Mutating a nanobody against a DUF1127 domain-containing protein

The target is a DUF1127 domain-containing protein: MALVQDIQLTEGGFTALKAKFSEALARRKVYRQTLNELRTLSNRELADLGLNHSMITRVAYEAAYGK

Its site is mostly helical, with nonpolar residues such as Leu38, Leu49 and Val59 alongside acidic Glu37, Glu45 and Asp48.

The binder starts as this nanobody: QVQLVESGGGLVQAGGSLRLSCAASGNLGIIYSMGWYRQTPGSQRELVATILNLAGNFAGNTNYVDSVKGRFTISGDNAKNTVYLQMSSLKPEDTAVYYCNLKGQGGSSRGLHDYWGQGTQVTVSS

In silico complex, binder last:
């Protein structure tokens, strides 16, 4: 019991760490892509989405890291 | 590029309820809004309600025209890329053709484009 659980926790721990690292990279990509797209929009275009330039960093962060 | 499939229109008595649906498909991009506009003959399309989508999730960033606030609710289903307009306490002046709209880049790197559904008739009788 303890040895098998220790082995599974060690394997699961390593796999979980790789998954968290991969997820962090993916979320950073979403953040940068979202922010870059928002930065290409004019003030009028942002207003059409219900946004303004003061919000774009927060919106990109929420898109990448929300919940 | 972007296709919108609307459903849910019809005839309803004043005070009644109706729910419109609009499913989006195609290259939608990371940031876009969806919603409804409505139009009566001889008038321009009027915004009714919109909801923002951020990286595949419909956000709580909603807008409503004043005349429908408290009566209409826009919401989204992330898995289906579908928005719903729940219309309650309907009045005869809500009678119009309702058009689903998506405002997004649609795979283009140049600004926002409007995409429109075919329209669905909503008729509210007294």
């Amino acid at each position: 019991m303890a040895l098998v659980q220790d082995i599974q926790l060690t394997e699961g721990g390593f796999t979980a760490l790789k998954a968290k690292f991969s997820e962090a990279l993916a979320r950073r990509k979403v953040y940068r892509q979202t922010l870059n797209e928002l930065r290409t929009l004019s003030n009028r275009e942002l207003a059409d989405l219900g946004l303004n330039h003061s919000m774009i960093t927060r919106v990109a962060y929420e898109a990448a890291y929300g919940k | 590029q972007v296709q919108l499939v609307e459903s849910g229109g019809g005839l309803v008595q004043a005070g009644g309820s109706l729910r419109l649906s609009c499913a989006a498909s195609g290259n939608l991009g990371i940031i876009y809004s969806m919603g409804w506009y409505r139009q009566t003959p001889g008038s321009q399309r009027e915004l009714v309600a919109t909801i923002l989508n951020l990286a595949g999730n419909f956000a709580g960033n909603t807008n409503y025209v004043d005349s429908v606030k408290g009566r209409f609710t826009i919401s989204g289903d992330n898995a289906k890329n579908t928005v719903y307009l729940q219309m309650s306490s309907l009045k005869p002046e809500d009678t119009a053709v309702y058009y689903c709209n998506l405002k997004g880049q649609g795979g283009s790197s140049r600004g926002l484009h409007d995409y429109w559904g075919q329209g669905t008739q909503v008729t509210v009788s007294s």

Numbering is sequential along each chain, and all mutations are in the binder. Structures and outcomes alike are predictions, with no experiment behind them. Each trial is compared with the parent sequence, the best design so far.

1. What follows from tyrosine in place of Ile31 (CDR1) and isoleucine in place of Leu52 (CDR2)? Result: The pair is computed to be unfavorable. In the parent sequence, Ile31 rests against target Thr34 and Leu38, and Leu52 against target Leu49 and Leu51. The mutant cannot be placed reliably, so its contacts are unknown.

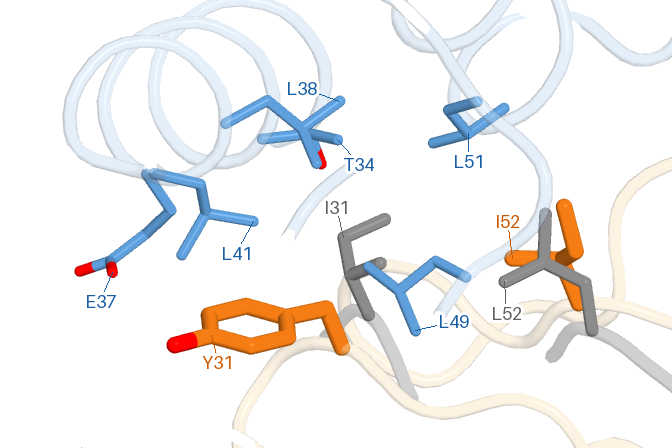
Tyr31 and Ile52 near target Leu38 and Leu49, with old side chains gray, new ones orange and target residues blue. These views use one predicted model apiece and draw its polar contacts as dashes; the description keeps to bonds found in a majority of the models.

2. What about valine in place of Ile31, arginine in place of Ser33 (CDR1) and glycine in place of Lys103 (CDR3)? Result: This is computed to be unfavorable. No dependable pose emerges. Lys103 lies against target Asp48, so glycine may forfeit a charge attraction.

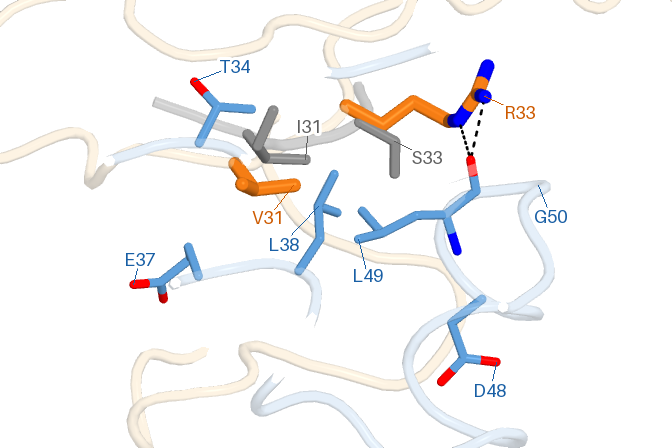
Val31 and Arg33 near target Leu38 and Asp48.

3. How does the binder fare with isoleucine in place of Leu54 (CDR2) and arginine in place of Gln105 (CDR3)? Result: The pair is computed to be favorable and joins the parent sequence. Ile54 keeps leucine's contacts with target Val59 and Ala63. Arg105 hydrogen-bonds to target Thr40, which glutamine only grazes. Arginine's reach may explain the gain, though neither mutation is tested alone.

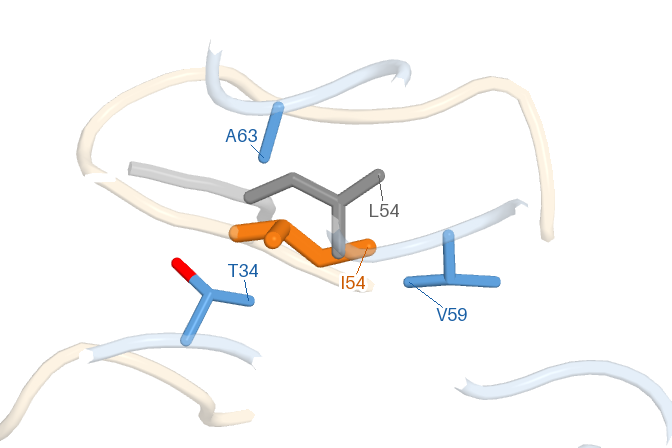
Ile54 near target Val59 and Ala63.

4. What happens with arginine in place of Ile30 (CDR1), glycine in place of Ile54 and valine in place of Arg105? Result: The set is computed to be strongly unfavorable. Its pose is uncertain, but glycine has no side chain to cover target Val59, and valine's cannot hydrogen-bond to target Thr40.

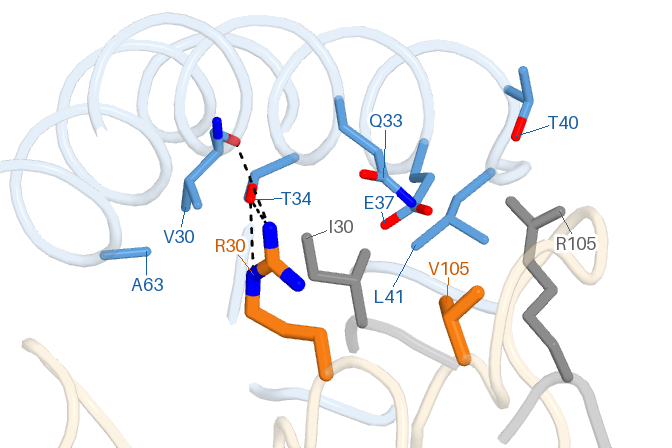
Arg30 and Val105 near target Glu37 and Thr40.

5. What does tyrosine do in place of both Ser33 and Leu52? Result: It is computed to be strongly unfavorable. Two bulky rings may crowd target Leu49, although there is no reliable pose to confirm this.

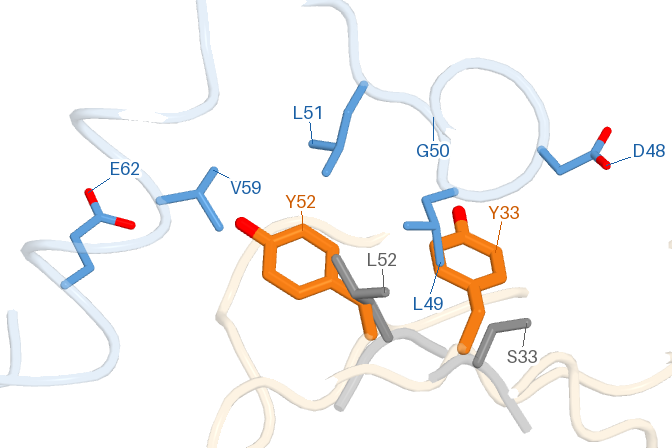
Tyr33 and Tyr52 near target Leu49 and Leu51.

6. How about glutamine in place of both Ile31 and Ile54? Result: This is computed to be strongly unfavorable. The isoleucines cover target Leu38, Val59 and Ala63, nonpolar surfaces that probably suit amides poorly. The new contacts are unresolved.

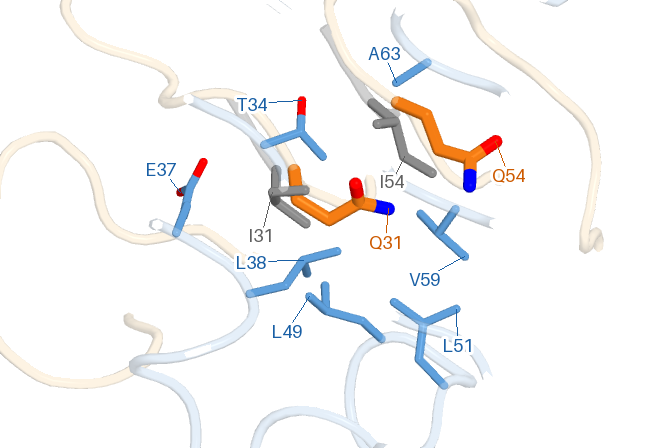
Gln31 and Gln54 near target Leu38 and Val59.

7. What comes of leucine in place of Tyr32 (CDR1), isoleucine in place of Leu52 and threonine in place of Ile54? Result: Together they are computed to be strongly unfavorable. No trustworthy pose is found. Tyr32 only brushes target Leu49, so altered nonpolar packing at 52 and 54 may matter more.

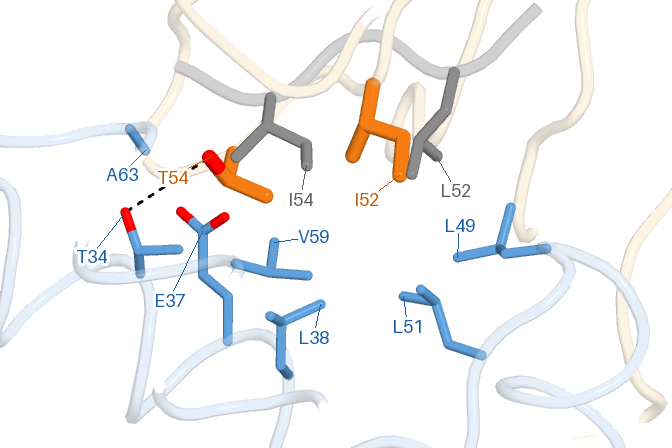
Ile52 and Thr54 near target Leu51 and Val59.

8. What is the effect of glutamate in place of Ser33, tyrosine in place of Leu52 and leucine in place of Ile54? Result: It is computed to be strongly unfavorable. The pose is unsettled. Leu54 fits in the starting design, so suspicion falls on tyrosine's bulk or on negative charge near target Asp48.

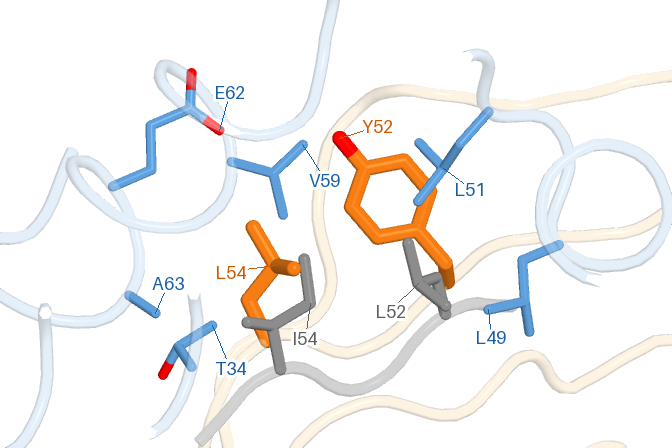
Tyr52 and Leu54 near target Leu51 and Val59.

9. What about tyrosine in place of Leu52 with proline in place of Ile54? Result: The combination is computed to be strongly unfavorable. Like the other Tyr52 variants, it lacks a credible pose. Proline may also distort the loop facing target Val59 and Ala63.

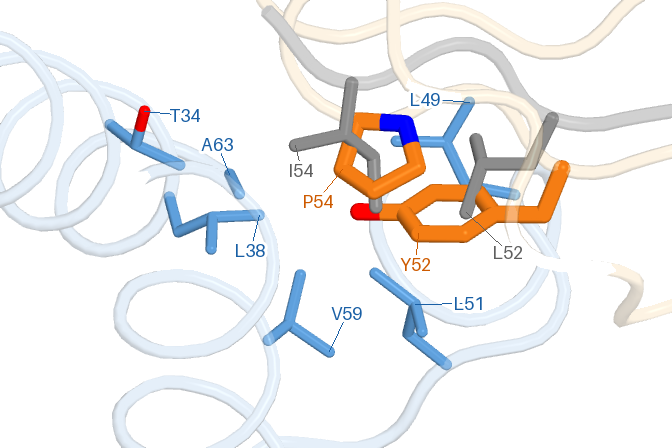
Tyr52 and Pro54 near target Leu51 and Ala63.

10. What follows from phenylalanine in place of Ile31 and valine in place of Ala55 (CDR2)? Result: The pair is computed to be roughly neutral and is not kept. Phe31 retains contact with target Leu38 and adds Glu37, Leu41 and Leu49. Val55 settles against target Val30, Thr34 and Ala63, which alanine hardly reaches. The contacts do not explain why this extra packing brings no gain.

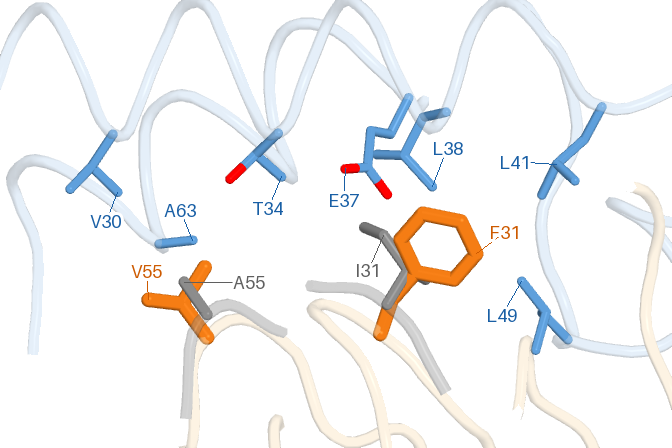
Phe31 and Val55 near target Leu38 and Ala63.

11. How do glycine in place of Ser33 and phenylalanine in place of Leu52 fare? Result: They are computed to be unfavorable. The ring may fit target Leu49 and Leu51 less well than leucine, or glycine may loosen CDR1. The pose is too uncertain to tell.

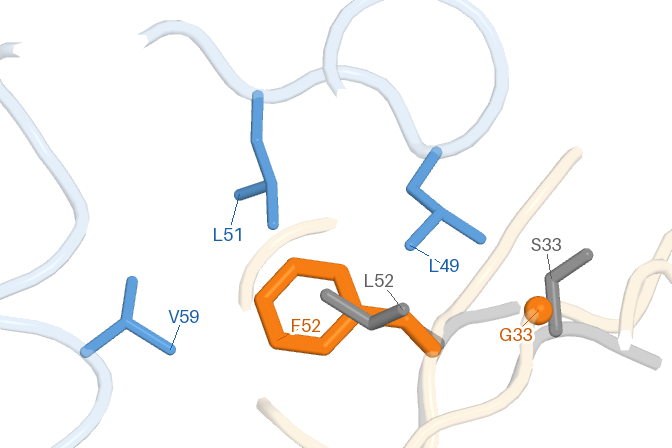
Gly33 and Phe52 near target Leu49 and Leu51.

12. What happens with glutamate in place of Ile54 and aspartate in place of Leu112 (CDR3)? Result: The change is computed to be strongly unfavorable. Leu112 lies against target Leu41, Glu45 and Leu49, with a backbone hydrogen bond to Glu45. The mutant has no reliable pose, plausibly because both acids face nonpolar patches on an already acidic site.

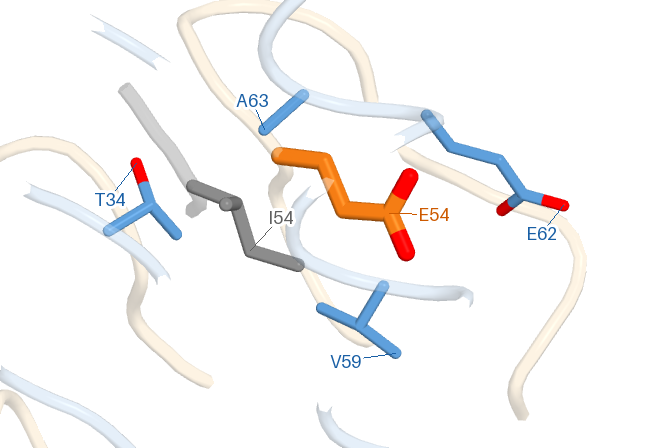
Glu54 near target Val59, Glu62 and Ala63.

13. What comes of glutamine in place of Ser33, threonine in place of Leu52 and glycine in place of Ser108 (CDR3)? Result: The set is computed to be favorable, and all three are carried forward. Gln33 presses against target Leu49, which serine only skims. Thr52 trades leucine's packing for a hydrogen bond to that residue's backbone. Position 108 makes no lasting contact before or after. Elsewhere, Lys103 gains target Leu49 and Arg105 gains target Leu41, while Leu112 loses Leu41 and its bond to target Glu45. Shrinking 52 may make room for a longer 33, but their effects are not separated.

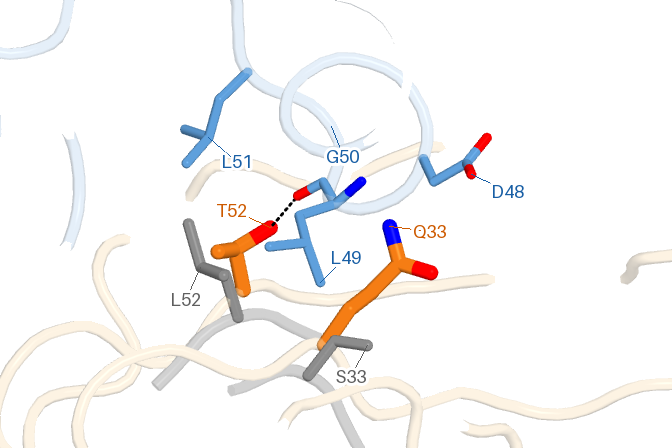
Gln33 and Thr52 near target Leu49 and Gly50.

14. How about serine in place of Ile30 and aspartate in place of Lys103? Result: This is computed to be strongly unfavorable. The new contacts are unknown, but serine probably gives up packing against target Thr34 and Glu37, and aspartate may repel target Asp48.

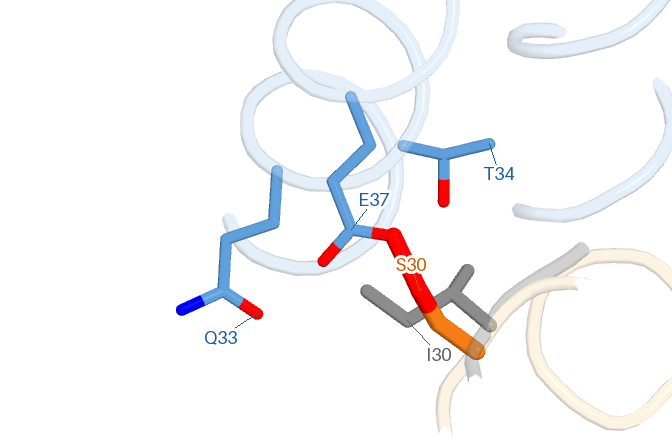
Ser30 near target Gln33, Thr34 and Glu37.

15. What do histidine in place of Gln33 and tryptophan in place of Thr52 bring? Result: They are computed to be strongly unfavorable. No convincing pose remains. Tryptophan removes the hydroxyl suited to bonding with the target Leu49 backbone, and its bulk may be hard to accommodate.

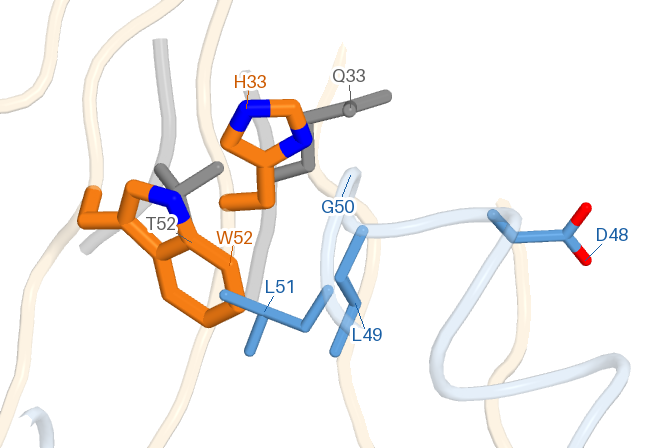
His33 and Trp52 near target Leu49 and Leu51.

16. What is the effect of arginine in place of Lys103 and glutamate in place of Gly111 (CDR3)? Result: It is computed to be favorable, and both enter the parent sequence. Arg103 keeps lysine's packing against target Asp48 and Leu49 and adds a hydrogen bond to the Asp48 backbone. Gly111 grazes target Glu45, whereas Glu111 has no stable contact. Arginine is therefore the likelier contributor, though it is not isolated.

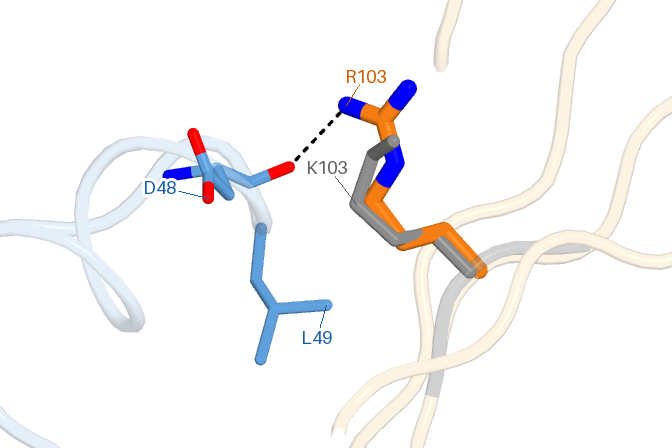
Arg103 near target Asp48 and Leu49.

17. What follows from glycine in place of Gln33 and leucine in place of Thr52? Result: The pair is computed to be strongly unfavorable. Gly33 scarcely reaches target Leu49. Leu52 rests on target Leu49 and Leu51 but lacks threonine's hydrogen bond, and Ile30 loses target Thr34. Leucine serves in earlier parent sequences, so the cost probably reflects these combined losses.

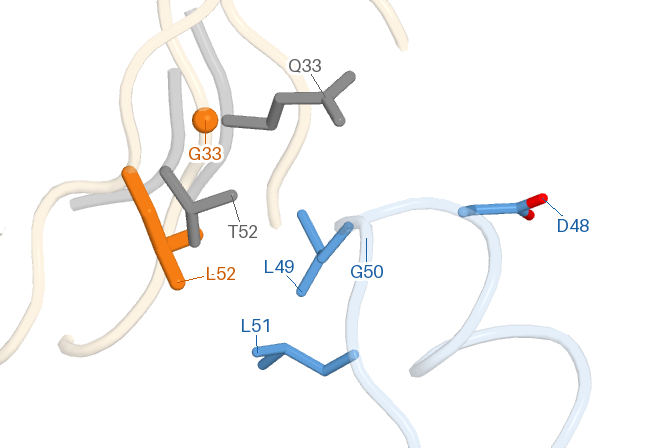
Gly33 and Leu52 near target Leu49 and Leu51.

The best design comes from trial 16 and is computed to be far more favorable than the start, with moderate confidence in its interface: QVQLVESGGGLVQAGGSLRLSCAASGNLGIIYQMGWYRQTPGSQRELVATITNIAGNFAGNTNYVDSVKGRFTISGDNAKNTVYLQMSSLKPEDTAVYYCNLRGRGGGSRELHDYWGQGTQVTVSS

It carries Gln33, Thr52, Ile54, Arg103, Arg105, Gly108 and Glu111.

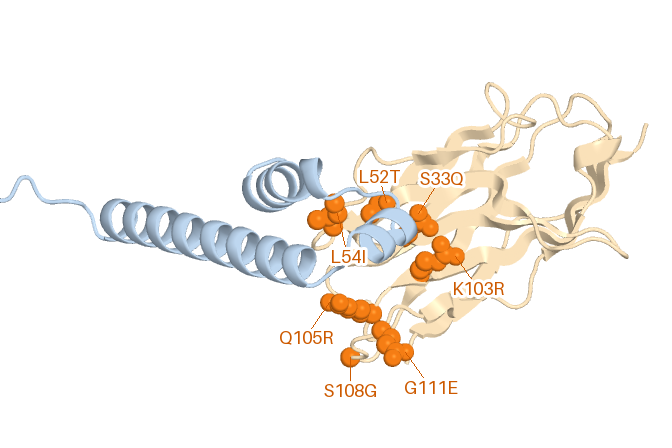
The final complex, with the target pale blue, the binder pale orange and mutated side chains as orange spheres.

Against this target, the predictions favor nonpolar side chains at binder positions 30, 31, 54 and 112, covering target Thr34, Leu38, Val59 and Leu49 respectively. Around target Leu49, they favor glutamine at 33 together with a small hydrogen-bonding threonine at 52. Long, positive side chains suit CDR3: Arg103 engages target Asp48, while Arg105 bonds to target Thr40 and, in the final model, forms a salt bridge with target Glu37. The unchanged Asn57 and Asn61 add hydrogen bonds to the target backbone at Ala63 and Gly50.

Because the mutations come in groups, what to avoid is inferred: aromatic rings at 52, glycine at 33, polar residues at 30 or 54, glycine or proline at 54, and acids at 103 or 112. Extra packing alone does not ensure better predicted binding.